Scientist: How does a binder grip a face of β-strands where acidic side chains mingle with arginines and hydrophobic patches? That is the problem posed by this DUF1579 domain-containing protein from Bradyrhizobium.

The target is: MSLKLSVTQTSLAAACFALVALGAFPAEATLDALAGSWSGTGSMKPKDGQNERVRCKVAYNVTKPGRSLTLDLKCASEAYKMILSANIEQNGTDFSGNWFESEYRQGGKIYGSSVEDGLIEARIEGNTVAALVTIRTKGTHQSFVMDAPGAWVSQVAIELNKDSK

The starting nanobody is: QVQLVESGGGLVQAGGSLRLSCAASGFTISRLIMYWYRQAPGKEREWVAAILTRFGFTEYADSVKGRFTISRDNAKNTVYLQMNSLKPEDTAVYYCYVRRSGDYWGQGTQVTVSA

Modelled complex:
């Protein structure tokens, strides 16, 4: 049984990757602007230990223009693989949703807001941990920072670019 | 222009309390994550607490959980840090911080906890 790896690390890892996919939304902008694929690299900072490099791909699929989207995220590092989906609903500048990660069978909720020009602030909830996330999107570039001090992984930072195809 | 101004620091005996304030100007805090950091002499700056102001969700460093409470007043554009049961190891300069188009730090307020 791989329970040792799955409980704490899985929740944080899955939570980290879920929010990489949430791009910025201008006021009254539809979620359609994020449609397509994004890819990039970043790092995970363990509470104790060395940073670990990650590579990620995310696809956004708009299911209801201006209201709903799904995302599919695949991330990998030397030690971990993550396959995550989420459903996101927008109401005004607020967002909420659910995420599920299939490799470790973890899930939870997402709450967030579009703050201004390409800036999103959010909270992810897993079973035993939560994290605060800042996402900034500018053109075809997106940066993602997650802060979860006290958790096994204290910070995740990822830089993404929109795929050309 | 973004400005953050901390106040409320001072000298207090161990076991005592202080309340810090961070007044923000040049932006509205109402949907942002607002942070408190601290830096003790000879140490790196460390995260203390954060609040997602839209929903009131809070997160704390393990060293302060149960003793510190971060809060906000969106109408006053201000974030607070209530510090209870203070210990000498809480002695530090406390900084308010926000991540927007860049990283913005306040000038800091000194907190000194005597044995």
């Amino acid at each position: 049984m791989s329970l040792k790896l799955s409980v704490t690390q899985t929740s944080l890892a899955a939570a980290c990757f879920a929010l990489v996919a949430l791009g910025a939304f201008p006021a009254e902008a539809t979620l359609d602007a994020l449609a397509g694929s994004w890819s990039g690299t970043g790092s995970m900072k363990p509470k104790d230990g060395q940073n670990e490099r990650v590579r990620c791909k995310v696809a956004y699929n708009v299911t209801k223009p201006g209201r709903s989207l799904t995302l599919d995220l695949k991330c990998a590092s030397e030690a971990y693989k993550m396959i995550l989906s989420a459903n996101i609903e927008q109401n005004g500048t607020d967002f909420s949703g659910n995420w599920f990660e299939s490799e470790y069978r973890q899930g939870g909720k997402i709450y967030g807001s579009s703050v201004e020009d390409g800036l999103i602030e959010a909270r992810i909830e897993g079973n035993t941990v939560a994290a605060l996330v800042t996402i900034r999107t500018k053109g075809t570039h997106q940066s993602f920072v997650m802060d979860a001090p006290g958790a096994w992984v204290s910070q995740v930072a990822i830089e993404l670019n929109k795929d050309s195809k | 222009q973004v400005q953050l101004v901390e106040s409320g620091g001072g000298l207090v005996q161990a076991g005592g309390s202080l309340r810090l304030s961070c007044a923000a100007s040049g932006f509205t805090i109402s949907r942002l994550i607002m942070y408190w950091y601290r830096q003790a002499p000879g140490k790196e700056r460390e995260w203390v607490a954060a609040i997602l102001t839209r929903f009131g969700f809070t997160e704390y460093a393990d060293s302060v959980k149960g003793r510190f409470t971060i809060s906000r007043d969106n109408a006053k554009n201000t974030v607070y840090l209530q510090m209870n049961s203070l210990k000498p190891e809480d002695t530090a300069v406390y900084y308010c911080y926000v991540r927007r188009s860049g990283d913005y730090w306040g000038q800091g307020t000194q907190v000194t906890v005597s044995a």

Colleague: It has to match both charge and shape. All structures and binding effects here are computed, not measured. Numbering runs sequentially along each chain, not by an antibody scheme.

Scientist: In the binder, CDR1's Leu32 packs on target Val115 and Glu121, and CDR2's Arg54 forms a salt bridge with target Asp94. Does Leu32→Tyr + Arg54→Tyr leave binding unchanged?

Colleague: No, predicted binding drops sharply, with no reliable placement on the target. Lost charge pairing or added bulk could be responsible.

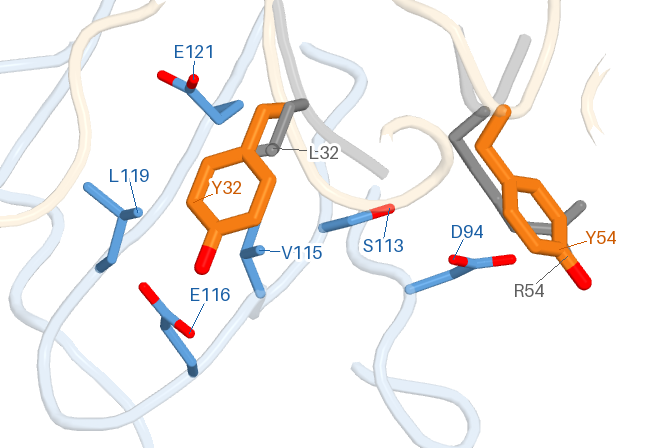
Leu32→Tyr + Arg54→Tyr overlaid on the earlier pose near target Asp94, Val115 and Glu121, with old side chains gray, new ones orange and target residues blue. These views use one predicted model apiece and draw its polar contacts as dashes; some don't hold up in repeat predictions, and the text doesn't count them.

Scientist: In CDR3, Arg99 hydrogen-bonds to target Thr134 and pairs with Asp147, while Ser101 grazes target Arg136. Is Arg99→Lys + Ser101→Thr worth it?

Colleague: Probably not; binding is predicted to fall steeply, and the pose is uncertain. Lysine keeps the charge but may not bridge both partners as arginine does, though threonine could also contribute.

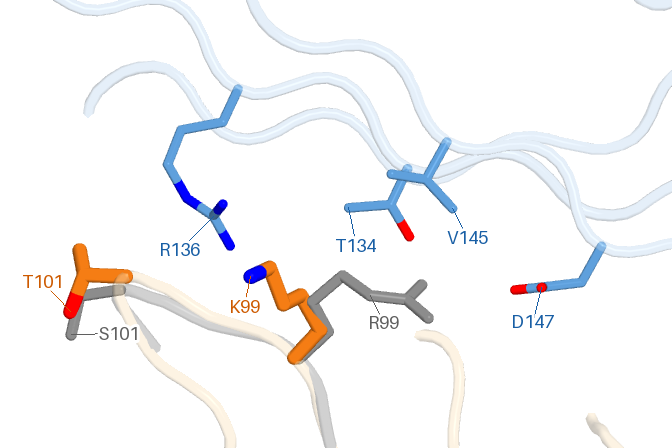
Arg99→Lys + Ser101→Thr overlaid on the earlier pose near target Thr134, Arg136 and Asp147.

Scientist: CDR2's Phe57 rests on target Tyr111 and Arg123, and its Glu59 pairs with that arginine. Is binding preserved with Phe57→Ser + Glu59→Asn?

Colleague: No, it's greatly reduced in the prediction, with no dependable pose. Removing both ring and charge probably leaves little to hold target Arg123.

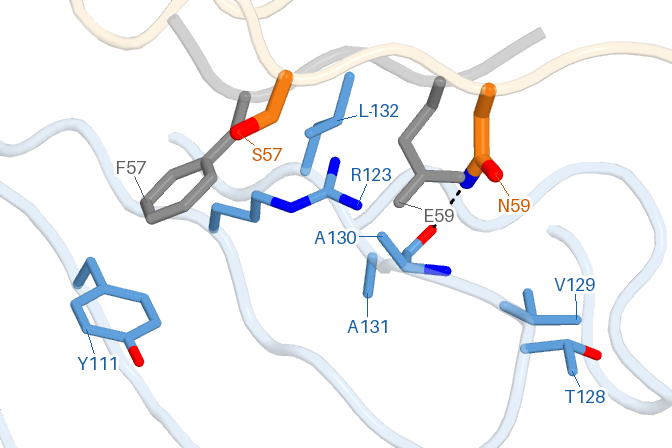
Phe57→Ser + Glu59→Asn near target Tyr111, Arg123 and Leu132.

Scientist: CDR3's Gly102 has no steady target contact. Verdict on Gly102→Arg?

Colleague: Neutral in the prediction, so the starting design stays. The new arginine only brushes target Arg136. Binder Arg31 gains a hydrogen bond to target Thr93, but binder Arg99 now lies against the like-charged Arg136, perhaps offsetting it.

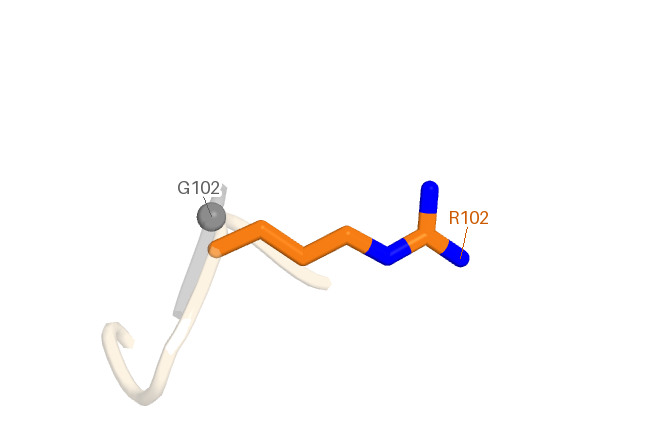
Gly102→Arg, with no target residue close enough to be drawn.

Scientist: CDR2's Phe55 packs on target Asp94, Tyr111 and Gly112. Tell me whether Phe55→Trp + Ser101→Gln + Gly102→Arg affects binding.

Colleague: It seems to: predicted binding improves, making this the best design so far. Trp55 covers the same residues, Gln101 hydrogen-bonds to the backbone of target Asp117, and binder Asp103 pairs with target Arg136, although binder Leu52 loosens its packing. Arg102 was neutral alone, so the larger ring or glutamine's longer reach may be what helps.

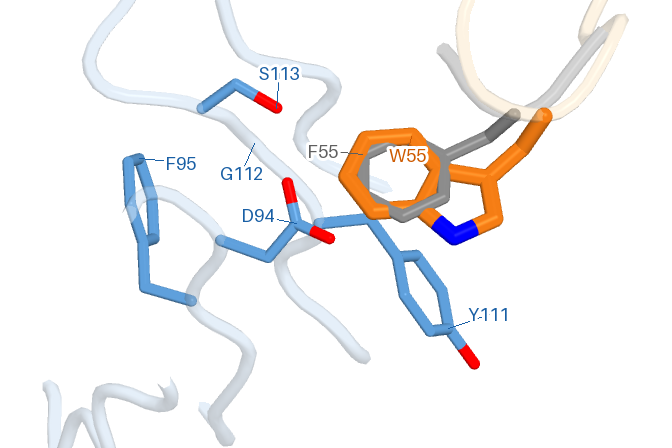
Phe55→Trp near target Asp94, Tyr111 and Gly112.

Scientist: We build on that, then. Binder Arg99 pairs with target Asp147, Arg100 pairs with target Glu116 and bonds to Arg136's backbone, and Arg102 skims Arg136. Does Arg99→Leu + Arg100→Gly + Arg102→Tyr make a weaker binder?

Colleague: Yes, far weaker by prediction, and no clear pose emerges. Stripping CDR3 of the charges that meet those acids is the likely cause.

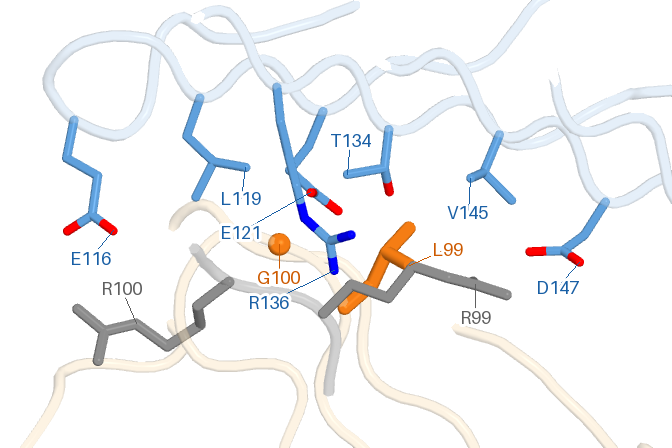
Arg99→Leu + Arg100→Gly overlaid on the earlier pose near target Glu116, Arg136 and Asp147.

Scientist: CDR1's Arg31 hydrogen-bonds to target Thr93 and the backbone of Ser114 and Val115. CDR2's Leu52 lightly touches target Tyr111 and Glu121 through Arg123. Does Arg31→Gln + Leu52→Phe + Arg100→Gln leave binding unchanged?

Colleague: No, computed binding goes far down, leaving the placement unresolved. Glutamine is shorter than arginine and cannot form the salt bridge to target Glu116, and phenylalanine may crowd the strands. The effects can't be separated.

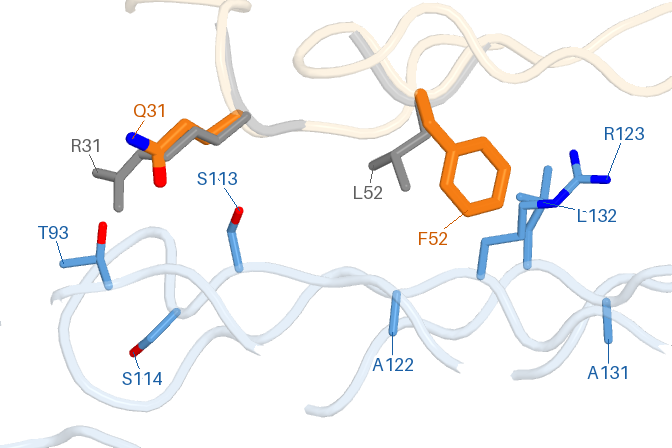
Arg31→Gln + Leu52→Phe overlaid on the earlier pose near target Thr93, Ser114 and Arg123.

Scientist: CDR1's Tyr35 hydrogen-bonds to target Asp147. Is Tyr35→Ser worth making?

Colleague: Probably not; a large loss is predicted, with no convincing pose. Serine keeps a hydroxyl but is presumably too short to deliver it to the acid.

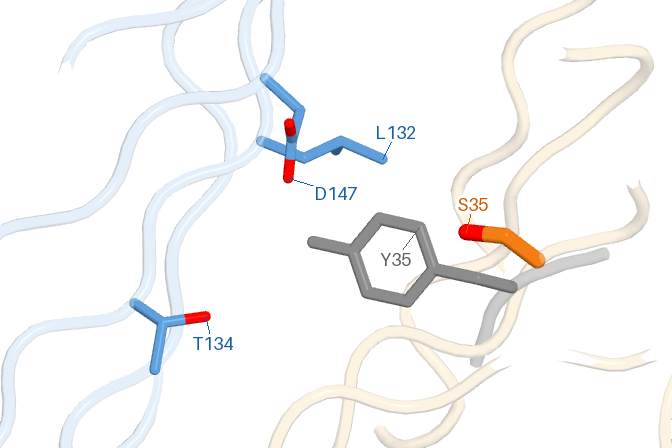
Tyr35→Ser near target Leu132, Thr134 and Asp147.

Scientist: CDR1's Ile33 packs on target Glu121 and Leu132, while binder Arg54 and Asp103 pair with target Asp94 and Arg136 respectively. Is binding preserved with Ile33→Val + Arg54→Asp + Asp103→Gly?

Colleague: No, it's predicted to be much reduced, and the binder finds no settled position. An acid facing Asp94 should repel, but smaller valine and the lost pairing with Arg136 may matter too.

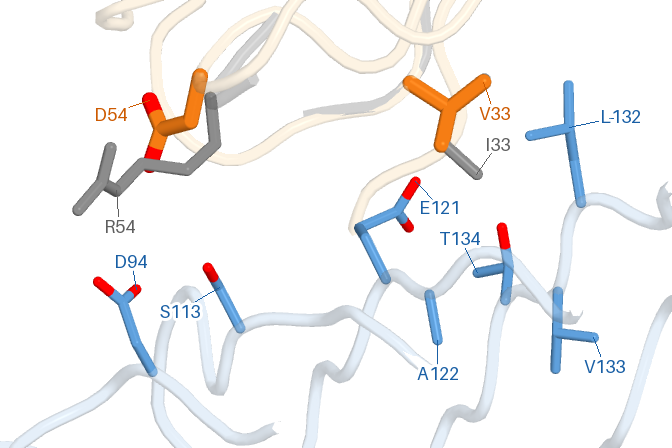
Ile33→Val + Arg54→Asp overlaid on the earlier pose near target Asp94, Glu121 and Leu132.

Scientist: Binder Arg31 and Leu32 both lie against target Val115, and Gln101 bonds to target Asp117's backbone. Verdict on Arg31→Lys + Leu32→Phe + Gln101→Lys?

Colleague: Strongly detrimental in the prediction, with no trustworthy pose. Lysine may not reproduce Arg31's hydrogen-bond network, or the ring may not fit; no single mutation can be blamed.

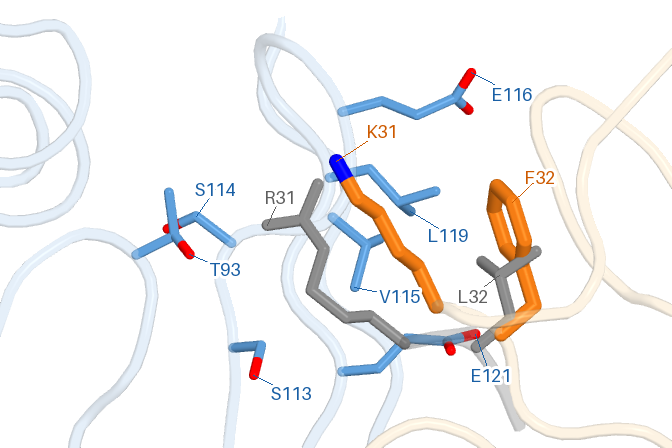
Arg31→Lys + Leu32→Phe near target Thr93, Ser114, Val115 and Glu121.

Scientist: Binder Ile33 sits on target Glu121 and Leu132, Trp55 on target Tyr111 and Gly112, and Gln101 at target Asp117. Tell me whether Ile33→Leu + Trp55→Leu + Gln101→Arg affects binding.

Colleague: It seems to: predicted binding weakens greatly, and the pose is doubtful. Leucine stays hydrophobic but lacks both isoleucine's branching pattern and tryptophan's flat face, so shape may matter. Arg101's part is unknown.

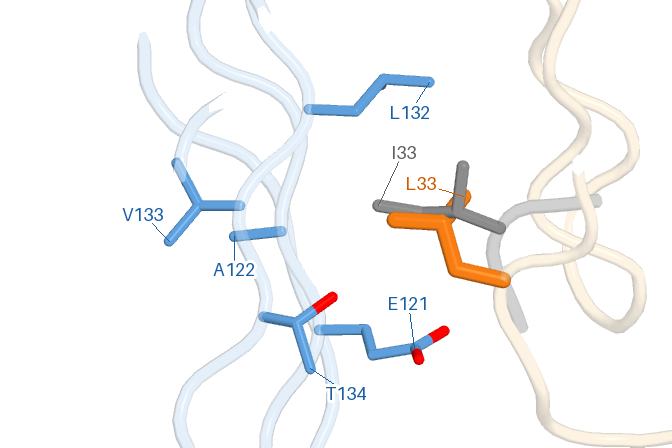
Ile33→Leu near target Glu121, Leu132 and Thr134.

Scientist: Binder Tyr35 bonds to target Asp147, while CDR2's Thr58 has no lasting contact. Does Tyr35→Val + Thr58→Leu make a weaker binder?

Colleague: Yes, weaker as modelled. Val35 loses steady contact, Leu58 just grazes target Arg123, and binder Leu52 regains packing on target Ala122. As with serine, failing to reach Asp147 is a plausible cause. The contacts don't explain why this loss is milder.

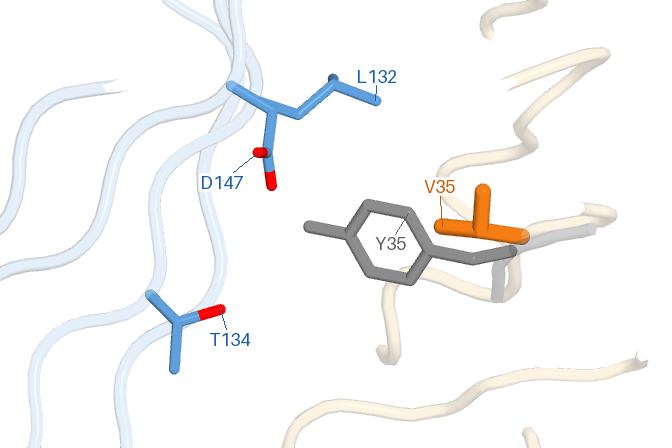
Tyr35→Val near target Leu132, Thr134 and Asp147.

Scientist: Binder Arg54 both packs on and pairs with target Asp94. Does Arg54→Tyr alone leave binding unchanged?

Colleague: No, predicted binding falls a long way, without a credible pose. A neutral ring apparently cannot replace the salt bridge. That could suffice to explain the first variant, leaving tyrosine's effect at position 32 unknown.

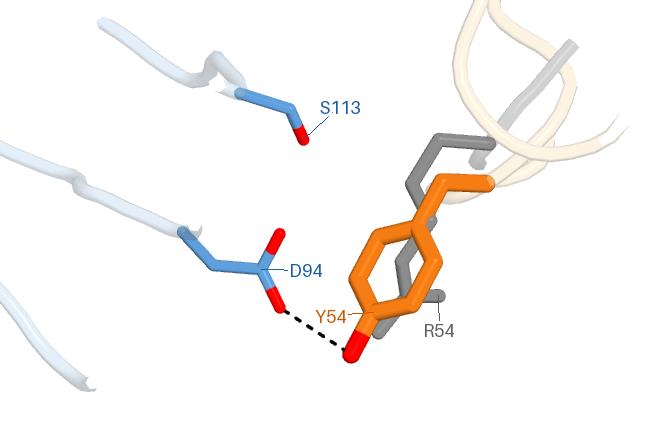
Arg54→Tyr near target Asp94 and Ser113.

Scientist: Binder Leu52 and Arg102 touch the target only lightly, while Arg100 holds target Glu116 and Arg136's backbone. Is Leu52→Asn + Arg100→Lys + Arg102→Lys worth it?

Colleague: Probably not; a severe drop is expected, and the binding mode is unclear. Charge is conserved, so perhaps arginine's geometry matters at 100, or polar asparagine suits 52 poorly.

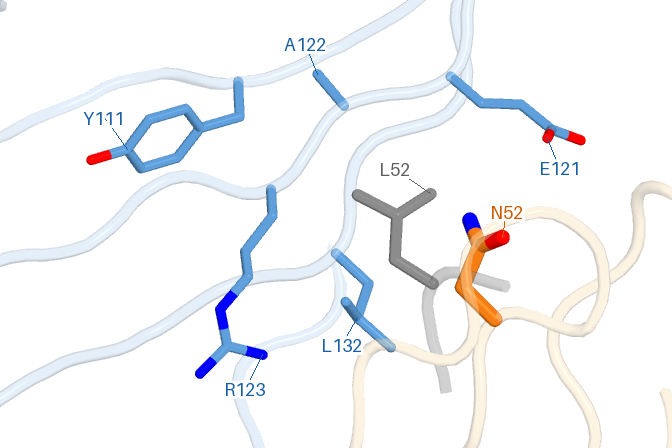
Leu52→Asn near target Tyr111, Glu121, Ala122 and Arg123.

Scientist: Back to binder Arg54 and its salt bridge with target Asp94. Is binding preserved with Arg54→Glu?

Colleague: No, it's heavily reduced in the prediction, again with no firm placement. Glutamate probably turns attraction into repulsion. Together with tyrosine, this suggests the position needs a positive charge.

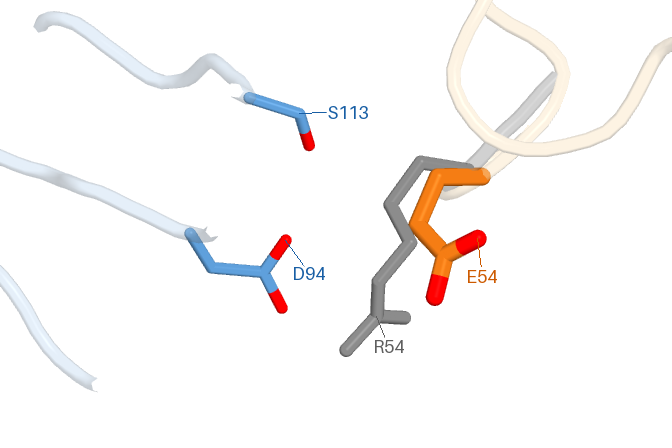
Arg54→Glu overlaid on the earlier pose near target Asp94 and Ser113.

Scientist: Binder Leu32 packs on target Val115 and Glu121, and Arg102 brushes target Arg136. Verdict on Leu32→Pro + Arg102→Ser?

Colleague: Beneficial as predicted, and now the best design so far. Pro32 packs only on Val115, and Ser102 still brushes Arg136. Binder Trp55 gains hydrogen bonds to target Ser113 and Gly112's backbone, binder Glu44 pairs with target Lys45, and binder Arg31 stops packing on Ser113. Proline may stiffen CDR1 and serine may ease repulsion, but neither is isolated.

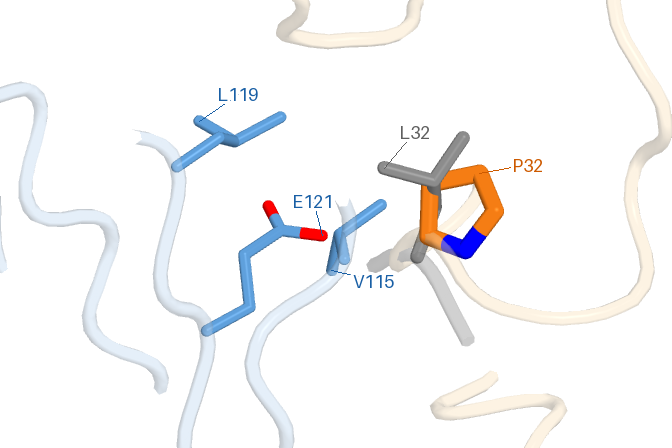
Leu32→Pro near target Val115, Leu119 and Glu121.

Scientist: In that design, binder Tyr35 only skims target Glu121, Leu132, Thr134 and Asp147. Tell me whether Tyr35→Arg affects binding.

Colleague: It seems to: predicted binding improves, and the mutation is kept. Arg35 forms salt bridges with both Glu121 and Asp147. Binder Arg31 and Leu52 gain packing, while the Glu44 pairing, Trp55's bond to Ser113 and Glu59's packing on Leu132 go. Arginine likely offers the reach that serine and valine lack, plus the charge that tyrosine lacks.

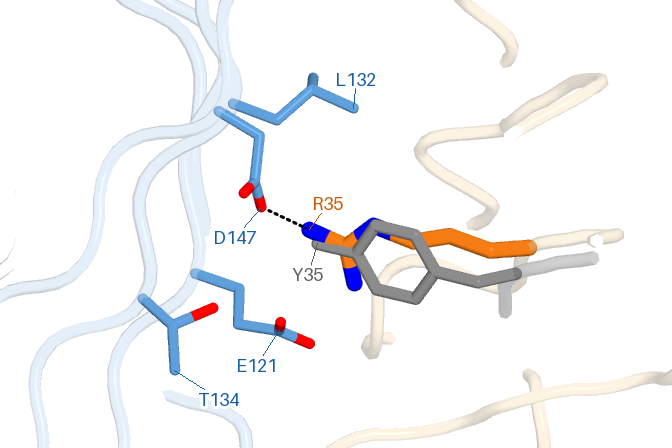
Tyr35→Arg near target Glu121, Leu132, Thr134 and Asp147.

Scientist: Which design is best overall?

Colleague: That one, carrying Leu32→Pro + Tyr35→Arg + Phe55→Trp + Ser101→Gln + Gly102→Ser relative to the start. Its predicted binding is far better, and its interface is modelled with confidence.

Its sequence is: QVQLVESGGGLVQAGGSLRLSCAASGFTISRPIMRWYRQAPGKEREWVAAILTRWGFTEYADSVKGRFTISRDNAKNTVYLQMNSLKPEDTAVYYCYVRRQSDYWGQGTQVTVSA

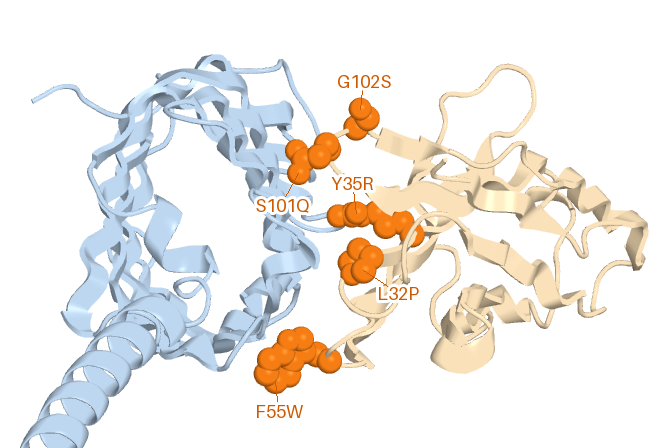
The whole final complex, with the target pale blue, the binder pale orange and side chains that differ from the start as orange spheres.

Scientist: So what does this target want from a binder?

Colleague: The predictions favor arginines reaching the target's acids: binder 35 to Glu121 and Asp147, 54 to Asp94, 99 to Asp147, and 100 to Glu116. Binder Glu59 and Asp103 answer target Arg123 and Arg136, while binder Arg31 and Gln101 bond to the target's backbone. Packing comes from binder Pro32 on Val115, Ile33 on Leu132, and Leu52 and aromatic rings at 55 and 57 around Tyr111.

The evidence is clearest at 35 and 54, which were changed alone: avoid short side chains at 35, and tyrosine or an acid at 54. Elsewhere it comes from combined mutations, which caution against swapping lysine for the anchoring arginines or shrinking the aromatic rings.